Recognition of ribosomal protein bL21 by an antibody Fv

A proline, set in a loop between a threonine and a valine, is the landmark of this site on bL21, a protein of the bacterial large ribosomal subunit. Nearby strands present leucine and valine side chains.

Target sequence: MYAVVETGGKQYRVQEGDSLVVERLDAPADGEVALERVLLVADGETCKVGTPVVDGARVVARVEKHLRGPKVTVFTYKAKKNQHRKLGHRQELTRLRIEKIEG

Starting Fv: VH: QVQLVQSGAEVKKPGASVKVSCKASGYSNDLQLDHWVRQAPGQGLEWMGYIIEMVNFIKYAQNFQDRVTMTRDTSISTAYMELSRLRSDDTAVYYCARMIILTGRGELRTYWGQGTTVTVSS VL: DIVMSQSPSSLSASVGDRVTITCKSSQSLLNKTSGLNVLAWYQQKPGKSPKLLIYWASSRASGVPDRFSGSGSGTDFTLTISSLQPEDFATYYCQQEYDSFTFGQGTKLEIK

This is the structural model for those sequences.
Amino acid sequence: MYAVVETGGKQYRVQEGDSLVVERLDAPADGEVALERVLLVADGETCKVGTPVVDGARVVARVEKHLRGPKVTVFTYKAKKNQHRKLGHRQELTRLRIEKIEG
Amino acid sequence: QVQLVQSGAEVKKPGASVKVSCKASGYSNDLQLDHWVRQAPGQGLEWMGYIIEMVNFIKYAQNFQDRVTMTRDTSISTAYMELSRLRSDDTAVYYCARMIILTGRGELRTYWGQGTTVTVSS
Amino acid sequence: DIVMSQSPSSLSASVGDRVTITCKSSQSLLNKTSGLNVLAWYQQKPGKSPKLLIYWASSRASGVPDRFSGSGSGTDFTLTISSLQPEDFATYYCQQEYDSFTFGQGTKLEIK
Repeated sequence: MYAVVETGGKQYRVQEGDSLVVERLDAPADGEVALERVLLVADGETCKVGTPVVDGARVVARVEKHLRGPKVTVFTYKAKKNQHRKLGHRQELTRLRIEKIEG
Repeated sequence: QVQLVQSGAEVKKPGASVKVSCKASGYSNDLQLDHWVRQAPGQGLEWMGYIIEMVNFIKYAQNFQDRVTMTRDTSISTAYMELSRLRSDDTAVYYCARMIILTGRGELRTYWGQGTTVTVSS
Repeated sequence: DIVMSQSPSSLSASVGDRVTITCKSSQSLLNKTSGLNVLAWYQQKPGKSPKLLIYWASSRASGVPDRFSGSGSGTDFTLTISSLQPEDFATYYCQQEYDSFTFGQGTKLEIK
């Protein structure tokens, strides 16, 4: 059984037991979270397609941990002060374990 | 932006098969449904089925289920619709169409090929 | 498959008229989770591919003039052209996108 879920402005194809990394979710590590924007549910013989979402579908996942992505350099320029600033940024992420596809 | 270009017109005899191609340019990581639709002369639009590449799923309309085969070649971004055991009432313009559910915007977009005329005559 | 019925089959109107086309489905097109009715309206001119006008019953597609509007819910839907223009001569189709993506039989709009 597959689902396609939308979270953090991205779409992911998932199955039960999958591990995936998404934009940081507001949930504690080892906590349960529901992904409710489910765009598709397919079980090999049938497929429910959301336009935009599948009615009554949800994906239950467990937060494995929160992490940060690689450091990305952000450049800012202040021409009137003749100054250049270099800023580091790291994307906030959450690793999930997909436990159940309901729909 | 997505552009769909279809193969050229075909003339067939009853009992033969026809295979229409639809090449896509432009790419999206968003969920796509690739439809086939036909229109007989002077008639309305008739949905034939779709492919969802992301999950390798195909759905055929009930009226075509025993005669239509839809396939893809992802290496050349091309979809195919094959209709077998042609009859004169299969004379129509055949369209491909791509429906995209855009991430994060709550927006749906649909792009159409130019159509392929298939004529079935004895 | 869900059956779509349009009314009227054809109509004639003058430039500037308000035109209404109706579409009925054999079952509800309401997605209860999203609150959206999964119905589209297309315009087709002779020899051309269909053009999407309205999706989700009332959302206007990009580049479509604001004289086109969609309304309705459940099984009953309406396309309205508030002030008919000469370029609106075409055939109009409703399509359900809830399951099997079937079309209505079409409404031919002729300009007097």

All structures and binding changes here are computed predictions, unconfirmed by measurement. Numbering is sequential along each chain; binder residues carry VH or VL, and unprefixed residues are the target's.

At the start, VL holds the loop from T51 to G56, while VH covers strand residues including V4, Q11, L39, L40 and V49.

With VH N29→R + VH L31→Y + VL V38→L + VL E97→H, predicted binding improves. VH Y31 trades the leucine's Q11 and L40 contacts for hydrogen bonds to the backbone of L39 and G50, still touching L39. Tyrosine plausibly suits this spot by offering both a nonpolar ring and a hydroxyl. VL H97 adds a hydrogen bond to T51, however, so credit cannot be assigned. This mutant becomes the current lead.

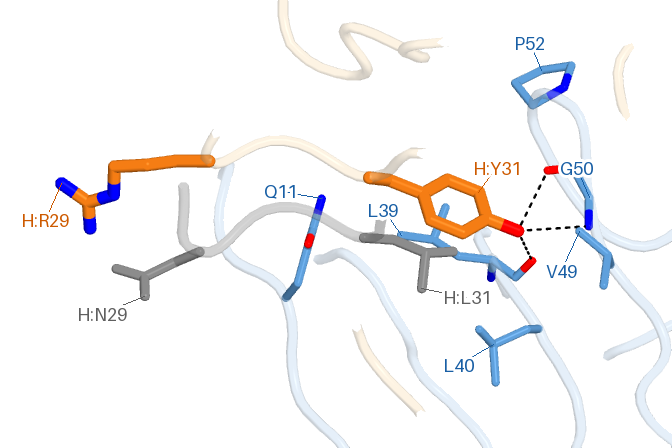
VH L31→Y and VH N29→R near Q11, L39 and G50, with old side chains gray, new ones orange and target residues blue. In every panel, a dashed line is a polar contact in that particular model; the text goes by what most predictions agree on, which may be fewer bonds.

With VH Y31→L + VL L38→V + VL H97→E + VL Y98→R in place, the Fv is expected to bind about the same. The reversions remove the hydrogen bonds just described, while VL R98 turns a hydrogen bond with D55 into a salt bridge, perhaps compensating. The current lead stays.

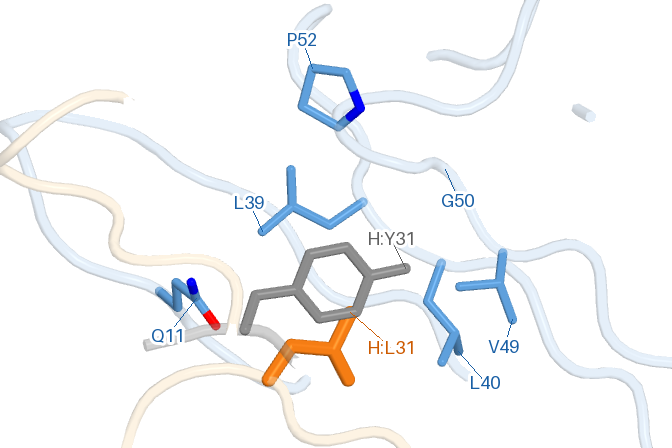
VH Y31→L beside Q11, L39 and L40.

If VH Y31→I + VH T103→S is made, binding is predicted to be poorer. VH I31 still touches L39 but has no hydroxyl for the target backbone. VH S103 keeps the hydrogen bond to E6, making the missing tyrosine the likelier cause.

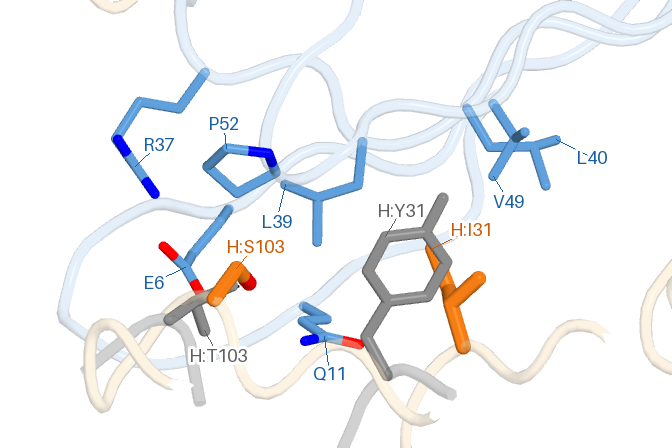
VH Y31→I and VH T103→S near E6 and L39.

The computed effect of VL N31→Q + VL T33→N + VL H97→E + VL Y98→R on binding is strongly negative. Side-chain hydrogen bonds from VL 33 and VL 98 to D55 disappear, as does that from VL 97 to T51. This time the arginine forms no salt bridge, which may leave the D55 carboxylate short of partners.

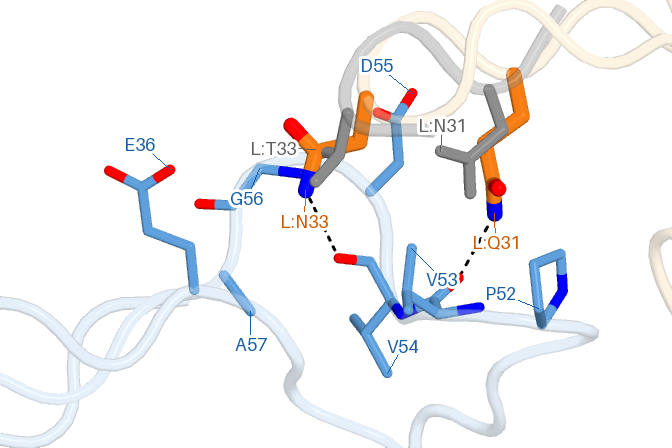
VL N31→Q and VL T33→N along V53, D55 and G56.

Applied to the current lead, VH T103→V + VH T110→V + VL T33→S is predicted to benefit binding. VH V103 gives up a hydrogen bond to E6 and rests against both E6 and L39, a reasonable neighbor for a nonpolar group. VL S33 loses contact with V53 but preserves the hydrogen bonds to D55 and G56. VH 110 has no steady target contact before or after. All three mutations carry forward, their separate effects unknown.

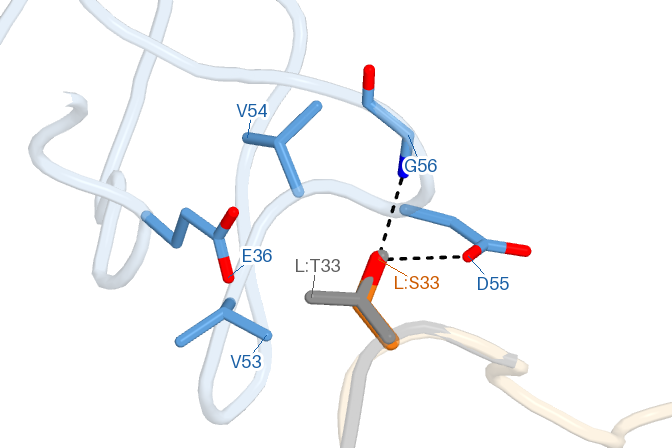
VL T33→S beside V53, D55 and G56.

With VH F57→L + VL F101→I, modelled binding suffers. VH L57 still meets C47, but VL I101 loses the contact that phenylalanine makes with T51. The aromatic rings may provide reach and surface that smaller side chains lack.

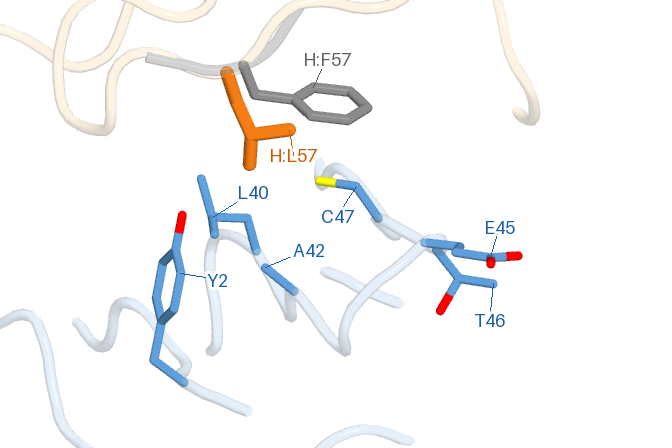
VH F57→L near T46 and C47.

Carrying VH Y50→D + VL S34→I + VL L38→Y, the Fv is expected to bind far worse. The larger VL side chains add packing around P52, yet VL K32 and VL S33 lose their hydrogen bonds to D55, suggesting that bulk displaces the binder's loop. VH D50 also puts a charge where tyrosine grazes the nonpolar V49.

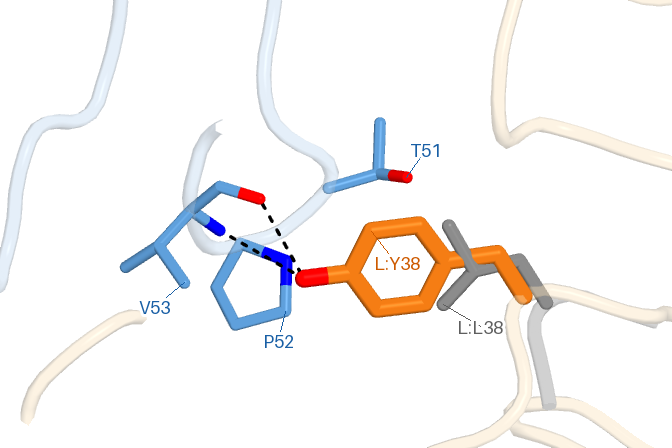
VL L38→Y beside T51, P52 and V53.

If VH Y31→V + VL K32→H is introduced, predicted binding is much poorer. VL H32 retains the main-chain bond to D55, so suspicion falls on VH V31. It contacts V4, Q11, L39 and L40 but forfeits the hydrogen bonds to L39 and G50.

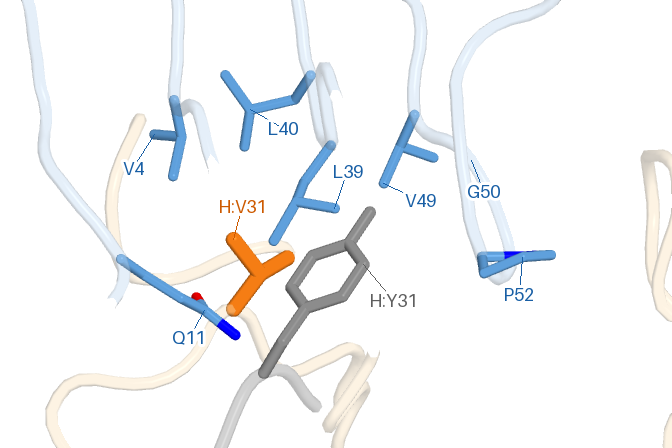
VH Y31→V among V4, L39, L40 and G50.

The predicted effect of VH R29→G + VH V55→F + VL S33→Y + VL F101→L is sharply negative. The complex cannot be modelled reliably, so contacts offer no explanation. Crowding by the new rings at VH 55 and VL 33 is only a conjecture.

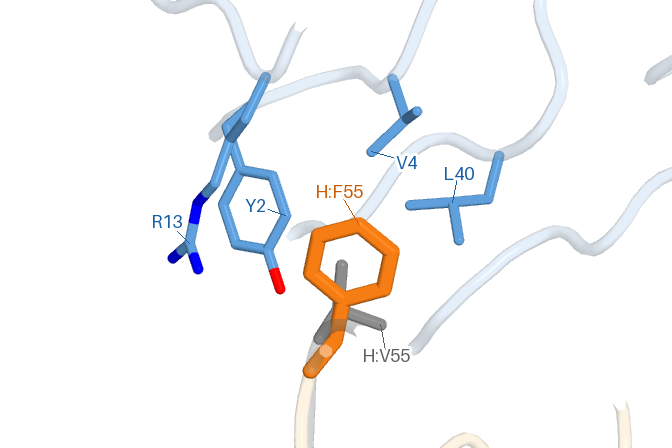
VH V55→F, laid onto the current lead's pose, near Y2 and L40.

The pair VH I101→W + VL L38→V is predicted to be detrimental to binding. Tryptophan lies against T51 and P52 just as isoleucine does, and VL 38 only brushes the target either way. The contacts do not account for the decline.

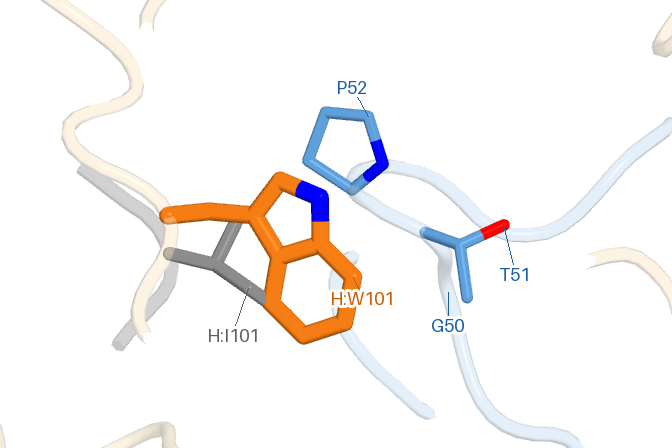
VH I101→W beside T51 and P52.

With VH R29→P + VH Y31→R + VH L33→I + VL L38→V, computed binding suffers badly. VH R31 still bonds to the backbone of L39 and G50, adding P52, and VH I33 still meets V49. Lost contacts are thus no explanation; a charge in nonpolar surroundings or a loop constrained by proline might be.

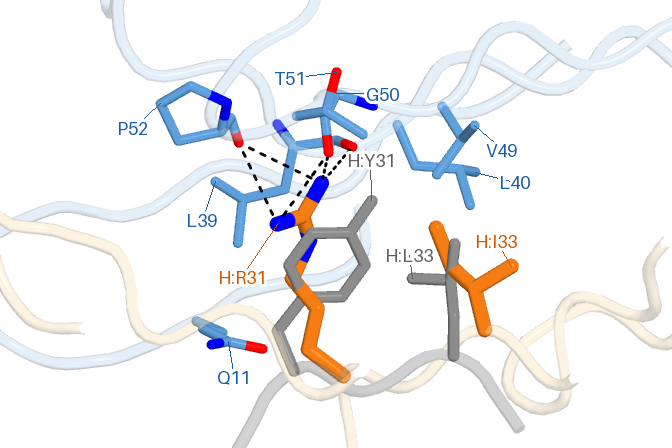
VH Y31→R and VH L33→I near L39, V49, G50 and P52.

Given VH Y31→L + VH Y50→M + VL W56→N + VL H97→S, the Fv is expected to bind much less well. The VH Y31 hydrogen bonds vanish, VL N56 bonds to T51 but no longer covers P52, and VL S97 lets go of T51. Since VH L31 is tolerated in an earlier mutant, a looser hold on the proline loop is a plausible cause.

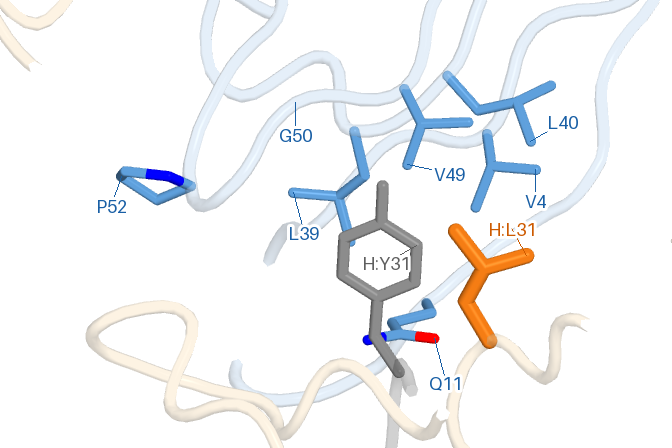
VH Y31→L among V4, Q11, L39 and L40.

If VL N31→K + VL W56→L is made, binding is predicted to be far poorer. No dependable model of the complex emerges. In the current lead these residues bond to the backbone of V53 and T51 respectively, and a leucine side chain cannot donate a hydrogen bond as tryptophan does.

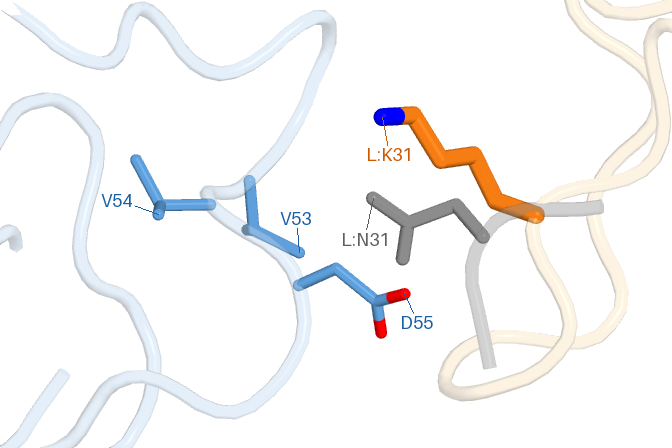
VL N31→K near V53, V54 and D55.

The modelled effect of VH G104→A + VH G106→M on binding is positive. Neither glycine contacts the target steadily, whereas VH A104 grazes E6 and G9, and VH M106 grazes P52. VH F57 also gains contact with V49. The new side chains touch only lightly, so stiffening of their loop may contribute. This mutant becomes the current lead.

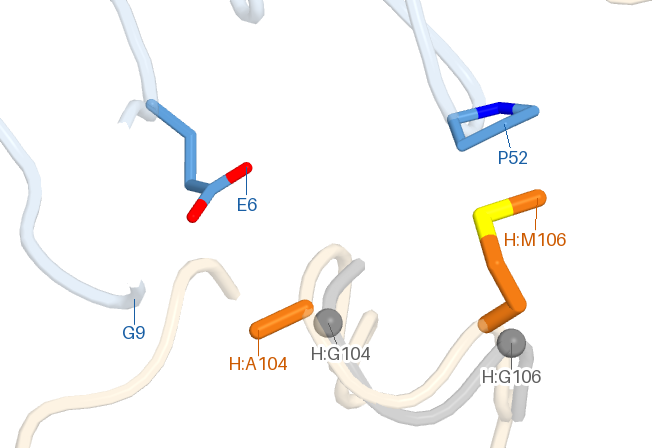
VH G104→A and VH G106→M near E6, G9 and P52.

Applied next, VH L33→M + VH V55→N + VL K32→N + VL F101→Y is predicted to be highly detrimental to binding. VH N55 exchanges packing against Y2 and L40 for a hydrogen bond to Y2, and VL Y101 makes a similar exchange at T51. The other two positions keep their contacts. The new bonds may not repay the cost of drawing polar groups out of water.

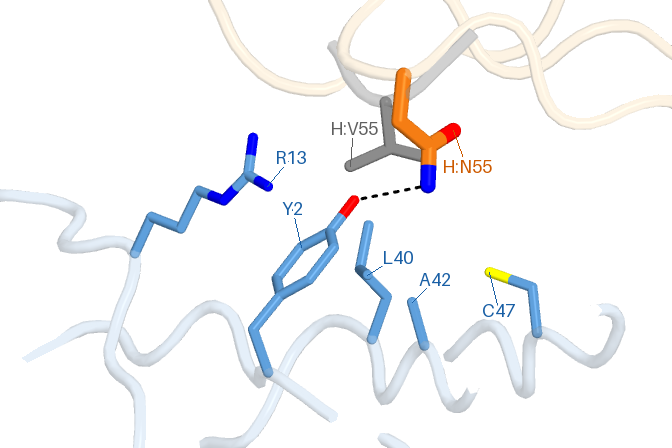
VH V55→N beside Y2 and L40.

With VH Y31→R + VH L33→F + VH Y50→V, predicted binding falls steeply. The model is too uncertain to read contacts from, though all three positions face L39, V49 or G50 in the current lead, where charge or added bulk may fit poorly.

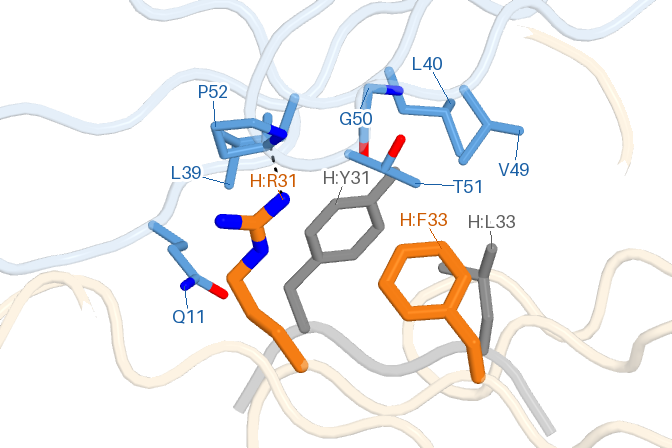
VH Y31→R and VH L33→F near L39, V49 and G50.

The best design therefore combines VH N29→R + VH L31→Y + VH T103→V + VH G104→A + VH G106→M + VH T110→V with VL T33→S + VL V38→L + VL E97→H. It is predicted to bind far better than the starting Fv, through a confidently modelled interface.

Final Fv: VH: QVQLVQSGAEVKKPGASVKVSCKASGYSRDYQLDHWVRQAPGQGLEWMGYIIEMVNFIKYAQNFQDRVTMTRDTSISTAYMELSRLRSDDTAVYYCARMIILVARMELRVYWGQGTTVTVSS VL: DIVMSQSPSSLSASVGDRVTITCKSSQSLLNKSSGLNLLAWYQQKPGKSPKLLIYWASSRASGVPDRFSGSGSGTDFTLTISSLQPEDFATYYCQQHYDSFTFGQGTKLEIK

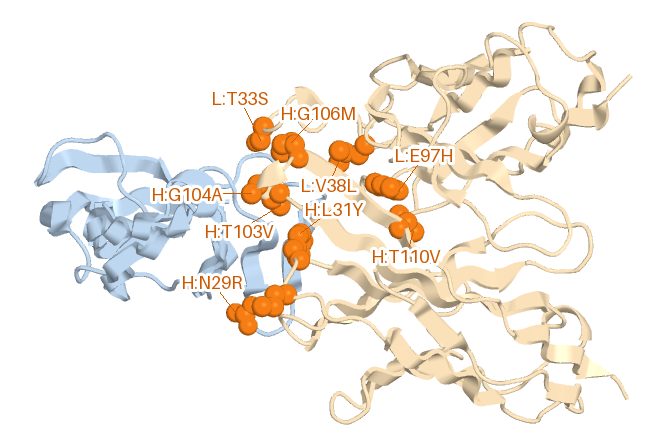
The final complex, with the target pale blue, the binder pale orange and side chains that differ from the start as orange spheres.

Over the target's strands, the predictions favor tyrosine at VH 31, which combines packing with hydrogen bonds to the backbone of L39 and G50. Around it they favor nonpolar side chains: VH L33 and VH I52 on V49, VH M54 on V4, VH V55 on Y2 and L40, VH F57 on C47, and VH V103 by L39. Alanine and methionine at VH 104 and VH 106 are preferred, as a pair, to glycines.

Along the proline loop, they favor VH I101, VL W56 and VL F101 against T51 or P52, and compact polar residues, VL N31 and VL S33, bonding to V53, D55 and G56. Although every mutant combines several mutations, the pattern argues against arginine or β-branched residues at VH 31, extra bulk near the proline loop, shrinking the contacting aromatics, and trading nonpolar packing for a lone hydrogen bond.